Designing a minibinder against a putative restriction endonuclease domain from Gemmataceae

The surface covered by the binder spans the face of a helix, a neighbouring strand and several loops of a putative restriction endonuclease domain-containing protein from Gemmataceae. Every structure and binding outcome described here comes from computation, with nothing measured at the bench.

Target sequence: MSTTQQPPLTLEEYARLPDPDDGIDDLIAGRVVFRPFHSAQHGLVCGSSCGVLGEYRSRVGIGSASLRCGFVIARDPATVTGPDASFWRDRTGVPLVHGWPTRPPEAAFEVVDRNEAYSDVMRRVRLLIEFGVGVLWLVDPLLQFVTEFRGPAVKTFESSDTLDGGEVLPGFSCKVADLCA

Starting binder, 68 residues: MWEFILQVGKKKYAVVIIEEDNLVELYKVDDEGKLKLIKTIKPTDPDYAFIDVPYGERIVNFILPLPK

Predicted structure:
Amino acid sequence: MSTTQQPPLTLEEYARLPDPDDGIDDLIAGRVVFRPFHSAQHGLVCGSSCGVLGEYRSRVGIGSASLRCGFVIARDPATVTGPDASFWRDRTGVPLVHGWPTRPPEAAFEVVDRNEAYSDVMRRVRLLIEFGVGVLWLVDPLLQFVTEFRGPAVKTFESSDTLDGGEVLPGFSCKVADLCA
Amino acid sequence: MWEFILQVGKKKYAVVIIEEDNLVELYKVDDEGKLKLIKTIKPTDPDYAFIDVPYGERIVNFILPLPK
């Protein structure tokens, strides 16, 4: 291989690539970025996050939840990634057009996992915030700690605290301890 | 009964929780949005569930063993 970099993948080229056997991948600025399979604890917290969103949906009667849904964040260069759990208040376009959705969810959960480098998690969080996610909750289940990103605001929550949906998810609340149990 | 979309890699699935029977159904979602049942998961199955799903008095966790 020469020292010349390969051109960035297009969205169409990425869509045709097979999934890896030992994890999943993202497309970041035209480059495939590998993500290893996550721990069992990560899986349980993702499930809890999707569960509280599902309970909210059942109570308010609108919206859709998804687990591990990817999004087209950008096209040039192509970027496809997503949070661990997502919620849309408007179900139009969920579960979406061919490929990946192009509209940000109102709410998202991202769950820290020891098998993934912190810098990779924070890059994804930054991309999702720039994409327009209304509120993003970054959950660290080992520390039982949540960092909330809502517009320009960043707030932290400990295990005894309750997350609030605010205007983005009216009437949503959940205890940090319930997510991490 | 409620449902959510699970995406693993480039594949999409619908997970349906049937509270009455303590049952989880896993469906593959095709390009037309049509659902095809591929697995029924019961609390007694050996498969793991990493998704913590509140279900009556029970919590069901499972790992989706997704074939290629």
């Amino acid at each position: 291989m020469s020292t010349t970099q390969q051109p960035p993948l297009t969205l169409e080229e990425y869509a045709r690539l097979p999934d890896p056997d030992d994890g999943i991948d993202d497309l970041i600025a035209g480059r495939v970025v590998f993500r290893p399979f996550h721990s069992a604890q990560h899986g349980l917290v993702c499930g809890s996050s999707c569960g509280v969103l599902g309970e909210y949906r059942s109570r308010v009667g609108i919206g859709s939840a998804s687990l591990r849904c990817g999004f087209v964040i950008a096209r040039d260069p192509a970027t496809v990634t997503g949070p661990d759990a997502s919620f849309w208040r408007d179900r139009t376009g969920v579960p979406l057009v061919h490929g990946w959705p192009t509209r940000p969810p109102e709410a998202a959960f991202e769950v820290v996992d020891r098998n993934e480098a912190y810098s990779d998690v924070m890059r994804r969080v930054r991309l999702l915030i720039e994409f327009g996610v209304g509120v993003l909750w970054l959950v660290d289940p080992l520390l039982q700690f949540v960092t909330e990103f809502r517009g320009p605001a960043v707030k932290t929550f400990e295990s005894s605290d309750t997350l609030d949906g605010g205007e983005v998810l009216p009437g949503f609340s959940c205890k940090v301890a319930d997510l991490c149990a | 009964m409620w449902e959510f979309i699970l995406q693993v890699g480039k594949k999409k699935y619908a997970v349906v929780i049937i509270e009455e029977d303590n049952l989880v159904e896993l469906y593959k979602v095709d390009d037309e949005g049509k659902l095809k049942l591929i697995k029924t998961i019961k609390p007694t199955d050996p498969d793991y569930a990493f998704i913590d799903v509140p279900y009556g008095e029970r919590i069901v966790n499972f790992i989706l063993p997704l074939p290629k």

The starting design cannot be placed on the target with confidence. It serves as the current lead until a variant improves on it, and each variant is built on and compared with the current lead.

The model suggests that Tyr13Lys + Tyr55Val lowers affinity for the target. The mutations replace aromatic rings in the binder's second and fifth strands. Neither design docks convincingly, so contacts cannot explain the difference, and the starting design stays.

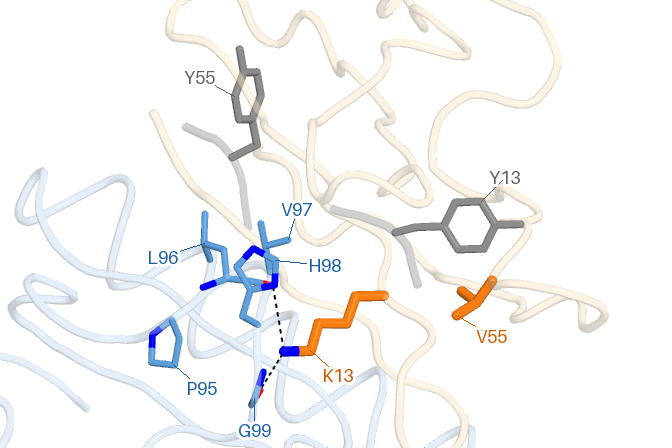
Tyr13Lys + Tyr55Val near target Pro95 to Gly99, with the old binder laid onto the new pose, old side chains gray, new ones orange and target residues blue. The close-ups each come from a single predicted structure, whose polar contacts are dashed; the text goes by what most predictions agree on, which may be fewer bonds.

Lys11Met + Ile59Asp yields a binder predicted to grip the target more firmly, and it becomes the current lead. A pose emerges in which Met11, in a binder loop, grazes target Asp19, while Asp59 in the sixth strand makes no lasting contact. So little contact does not account for the gain, and neither mutation can be credited alone.

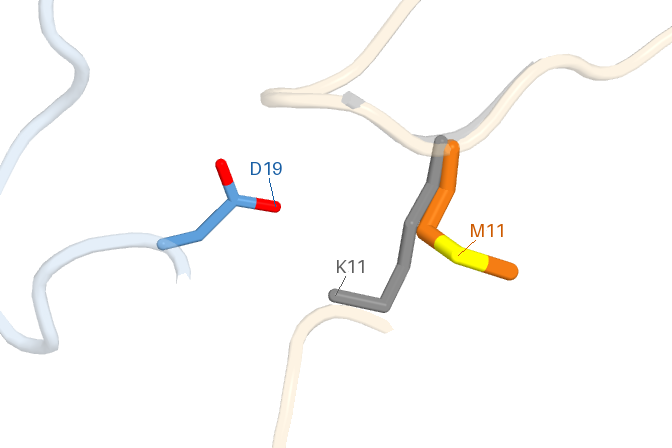
Lys11Met beside target Asp19.

In the Gly9Tyr + Tyr55Phe + Leu64Glu variant, the modelled interaction is greatly weakened and the pose becomes unreliable. In the current lead, Gly9 brushes target Asp19 and Ile24, and Leu64 brushes target Leu67. Binder Tyr55 rests against target Asp19 and Phe37 and hydrogen bonds to the backbone of Pro20 and Gly23. A crowded loop, a missing hydroxyl or a new charge could each contribute.

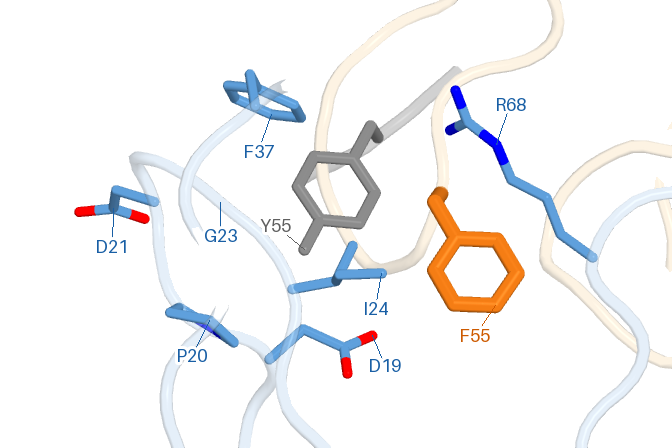
Tyr55Phe near target Asp19, Pro20, Gly23 and Phe37, with the variant laid onto the earlier design's pose.

Phe4Val raises predicted affinity and is carried forward. In the binder's first strand, Phe4 lies against target Cys50, Ala65 and Leu67, whereas Val4 touches Cys50 and Ser66. Valine is compact and favors strand geometry, so it may let this strand sit more comfortably against the target.

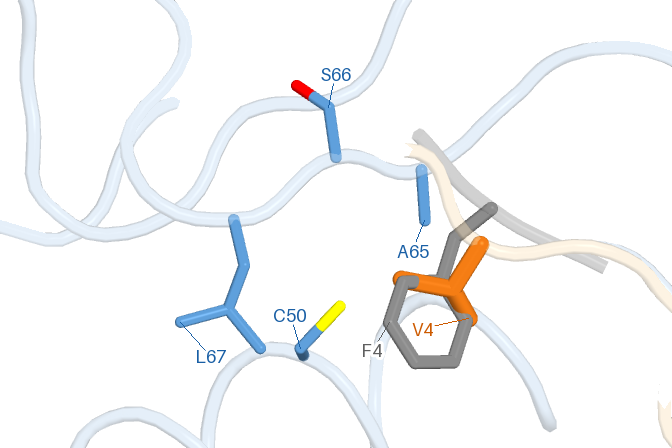
Phe4Val among target Cys50, Ala65, Ser66 and Leu67.

Lys12Glu gives a binder expected to hold the target far less firmly than the current lead, with no dependable pose. Lys12, in the second strand, hydrogen bonds to the backbone of target Pro95, Val97 and Gly99. Its amine can donate to backbone carbonyls and a glutamate carboxylate cannot, which probably explains the loss.

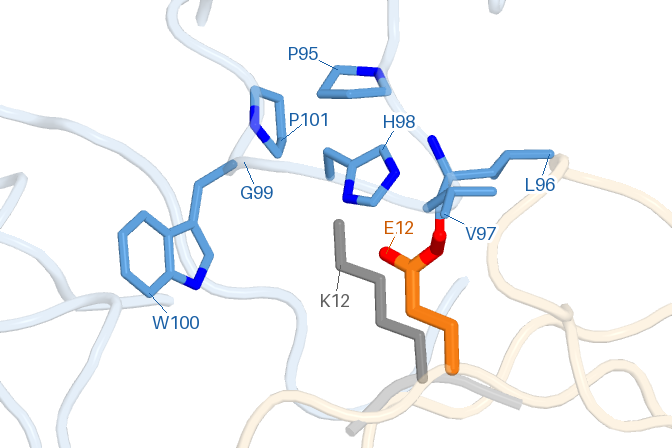
Lys12Glu beside the target loop from Pro95 to Pro101.

With Leu6Phe + Lys10Tyr + Lys12Asn, the computed interaction is much weaker, and docking is again uncertain. In the current lead, Leu6 contacts target Leu67. Lys10, in a loop, lies against target Tyr14, Ala15, Asp19 and Trp100, with hydrogen bonds to Leu17 and Asp19 and a salt bridge to Asp19. Tyrosine cannot form that bridge and asparagine lacks the reach of Lys12, but their effects cannot be separated from that of the bulkier Phe6.

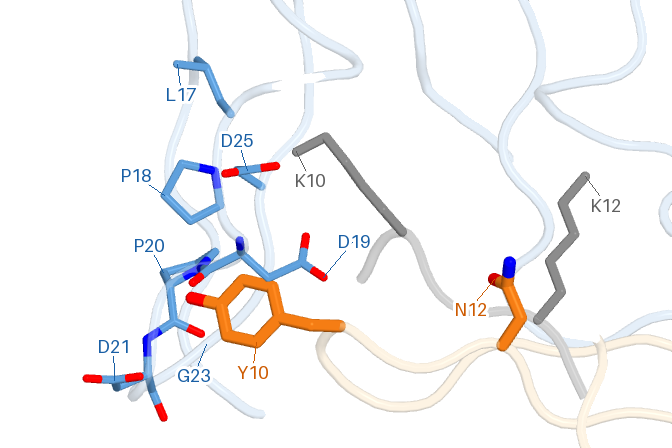
Lys10Tyr + Lys12Asn with target Leu17 to Asp21, Gly23 and Asp25, the variant laid onto the earlier design's pose.

The model suggests that Tyr55Phe + Val60Ile leaves affinity lower than before. Phe55 still lies against target Asp19 and Phe37 but loses the hydrogen bonds to Pro20 and Gly23. Ile60, in the sixth strand, touches Phe37 just as valine does. Binder Lys10 gains a salt bridge to target Asp25, which apparently does not compensate.

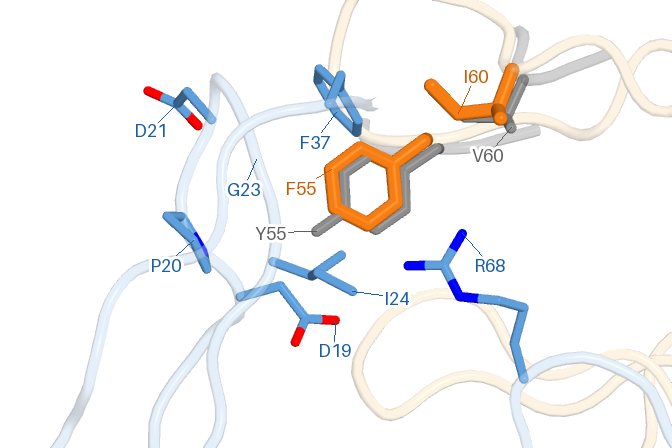
Tyr55Phe + Val60Ile near target Asp19, Pro20, Gly23 and Phe37.

Tyr55Phe alone produces a looser predicted grip, so the current lead stands. The ring keeps its packing while the hydrogen bonds to the backbone of target Pro20 and Gly23 disappear, which isolates the value of the hydroxyl. Because the pose survives, the earlier collapse probably also involves Gly9Tyr or Leu64Glu.

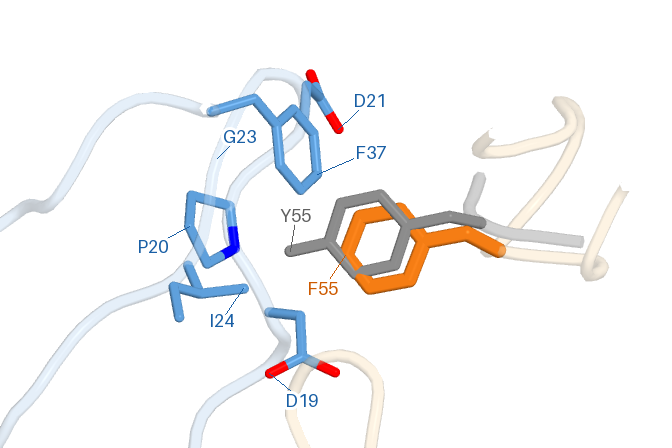
Tyr55Phe alone, with target Asp19 to Asp21, Gly23, Ile24 and Phe37.

In the Val4Met + Lys12Leu variant, the predicted interaction is severely weakened, and the binder cannot be reliably placed. Leucine has no side-chain donor for the target loop that Lys12 binds, and methionine may be too long for Val4's place against target Cys50 and Ser66. Either could be responsible.

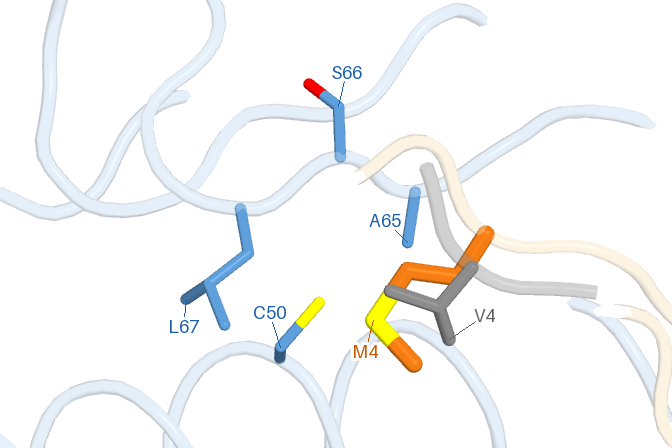
Val4Met with target Cys50, Ala65, Ser66 and Leu67.

According to the model, Trp2Tyr + Ala14Leu + Glu32Lys increases affinity, making this variant the current lead. Trp2, in the first strand, rests on target Gly54, while Tyr2 covers Gly51, Gly54 and Glu55. Glycines leave a flat patch on a helix that can suit an aromatic ring. The backbone of binder Met1 also gains a hydrogen bond to target Ser58, and Val4 reaches target Ala65. Binder positions 14 and 32 stay off the interface, so Tyr2 is a plausible but unproven cause.

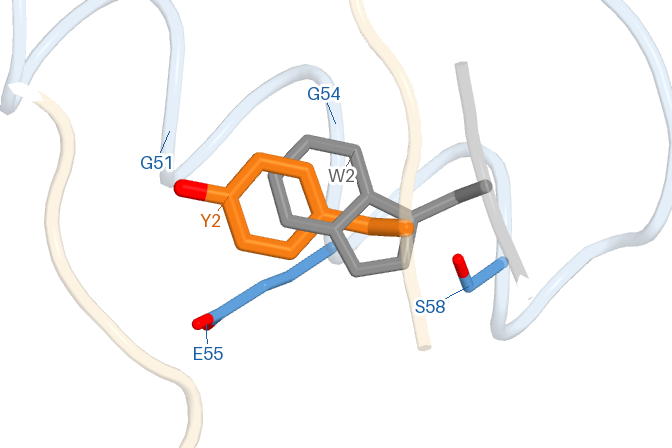
Trp2Tyr against target Gly51, Gly54, Glu55 and Ser58.

Tyr13Lys + Thr40Lys + Asp45Ser yields a firmer predicted grip, and all three mutations are carried forward. Tyr13 has no stable contact, but Lys13 lays its chain along target Val94 and Leu96 and hydrogen bonds to the Gly99 backbone. Binder positions 40 and 45 make no steady contact either way. Binder Gln7 picks up target Arg68, Lys10 trades packing on target Ala15 and Asp19 for Leu17 and a salt bridge to Asp25, and Lys12 releases target Pro95. Tyr13Lys also appears in the first variant, so any benefit seems to depend on the accompanying residues.

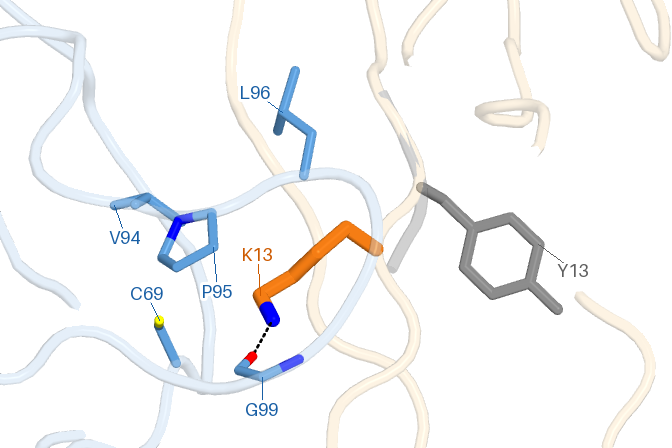
Tyr13Lys near target Val94, Pro95, Leu96 and Gly99.

With Val8Ile + Lys13Asn + Tyr48Phe, the modelled interaction is sharply weakened. Asn13 packs against target Leu96 and bonds to its backbone, but misses Val94 and Gly99, perhaps because it is too short. Ile8 loses valine's light touch on target Asp19, while binder Phe48 keeps the contact with target Leu44. Binder Ile5, Gln7 and Lys10 also lose contacts, so the damage cannot be pinned on one mutation.

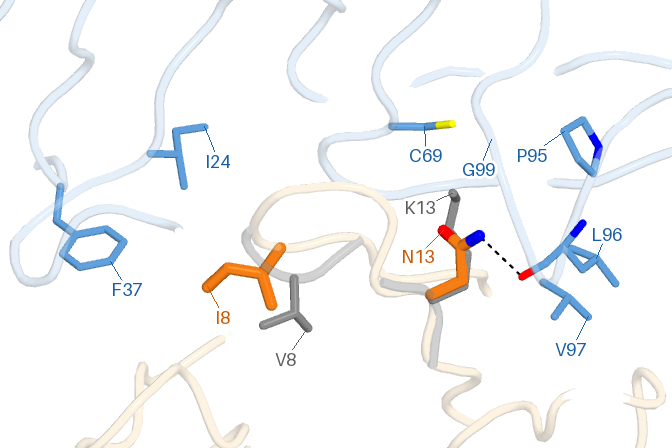
Lys13Asn + Val8Ile with target Ile24, Phe37, Pro95, Leu96 and Gly99.

The model suggests that Phe62Ala reduces affinity. Phe62, in the binder's sixth strand, packs against target Leu67, which alanine hardly reaches. Binder Ile5 also loses target Val94, and Gln7 and Tyr55 lose hydrogen bonds to target Gly70 and Pro20, respectively. The ring appears to steady the interface beyond its own contact.

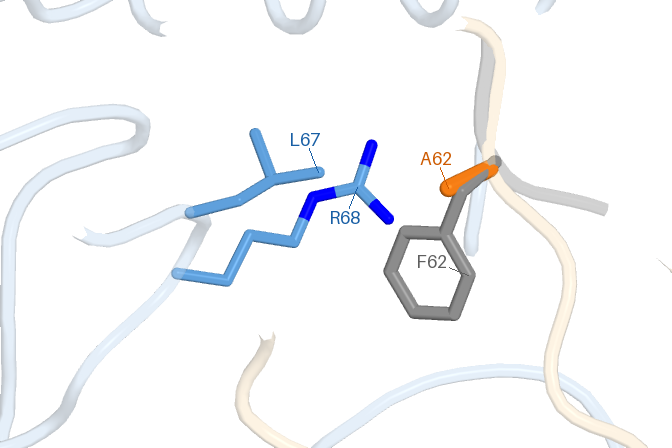
Phe62Ala beside target Leu67 and Arg68.

Met11Lys + Lys13Tyr + Tyr55Lys gives a binder predicted to grip less firmly. By now Met11 nestles among target Ala15, His98, Gly99 and Trp100, whereas Lys11 only skims Asp19. Tyr13 makes no lasting contact, although binder Lys12 regains hydrogen bonds to target Val97 and Gly99. Lys55 keeps target Pro20 and Phe37 but loses Asp19 and Gly23. Any of these losses could contribute.

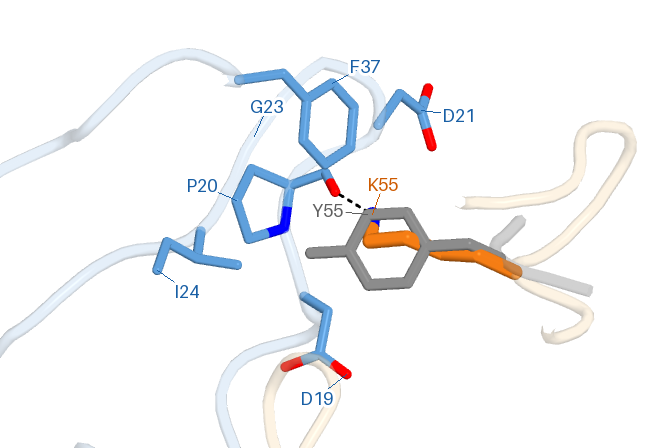
Tyr55Lys near target Asp19, Pro20, Gly23 and Phe37.

In the Tyr2Trp + Met11Lys + Tyr55Lys variant, the computed interaction is far weaker than in the current lead. Trp2 keeps target Gly51 and Gly54 but loses Glu55, Lys11 retains only target Ala15, and Lys55 has no stable contact. Binder Arg58 takes over target Asp19, Pro20 and Gly23, evidently without making up the deficit.

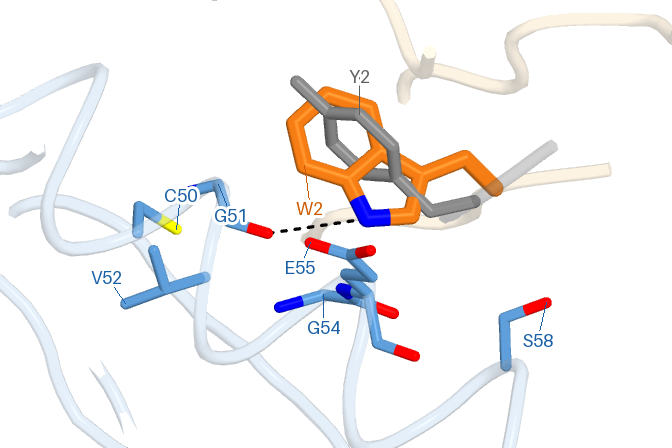
Tyr2Trp against target Gly51, Gly54, Glu55 and Ser58.

Val4Met + Gln7Tyr + Lys68Tyr leaves predicted affinity much lower than before. Met4 keeps target Cys50 but loses Ala65. Tyr7 preserves the backbone pairing with target Leu67 and packs against Ser66, Arg68 and Cys69, but lacks glutamine's hydrogen bond to the Gly70 backbone. Binder position 68 stays off the interface. Binder Ile5, Lys10 and Met11 also lose packing, suggesting that larger first-strand side chains disturb the fit.

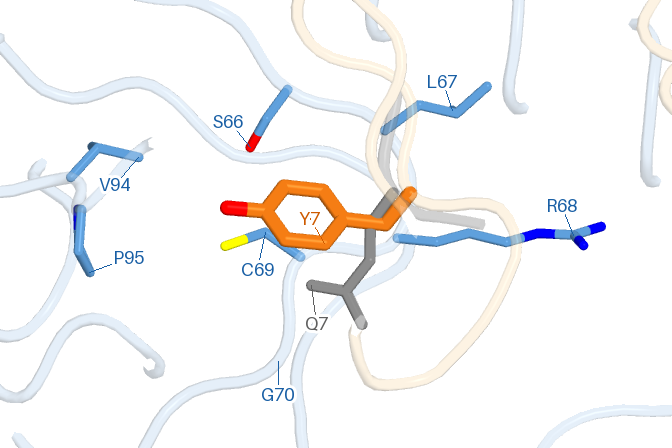
Gln7Tyr with target Ser66 to Gly70, Val94 and Pro95.

The best design overall carries Trp2Tyr + Phe4Val + Lys11Met + Tyr13Lys + Ala14Leu + Glu32Lys + Thr40Lys + Asp45Ser + Ile59Asp. It has a confidently modelled interface and is predicted to bind far better than the start.

Final binder: MYEVILQVGKMKKLVVIIEEDNLVELYKVDDKGKLKLIKKIKPTSPDYAFIDVPYGERDVNFILPLPK

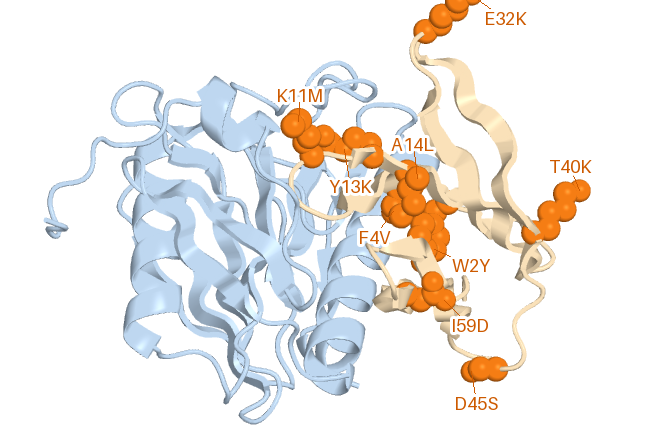
The whole final complex, with the target pale blue, the binder pale orange and side chains that differ from the start as orange spheres.

For this target, the predictions favor a binder strand that pairs, through Ile5 and Gln7, with the backbone of target Ala65 and Leu67. Along that strand, they favor tyrosine at position 2 over the helix glycines, compact valine at 4 beside target Cys50, and glutamine at 7 to reach target Gly70. Next come lysine at 10 for target Asp19 and Asp25, nonpolar methionine at 11 against target Trp100, and a long hydrogen bond donor for the target backbone around Gly99. Lys13 fills that role in the final design, and Lys12 does so earlier. Binder position 55 is best served by tyrosine, with its ring on target Phe37 and its hydroxyl at the Pro20 and Gly23 backbone, and position 62 by a large hydrophobic group against target Leu67.

Single mutations give the clearest evidence, and they argue against phenylalanine at binder positions 4 and 55, glutamate at 12 and alanine at 62. The other preferences rest on modelled contacts and combined mutations, which also caution against added bulk at 6, 7 and 9 and lysine at 11 or 55.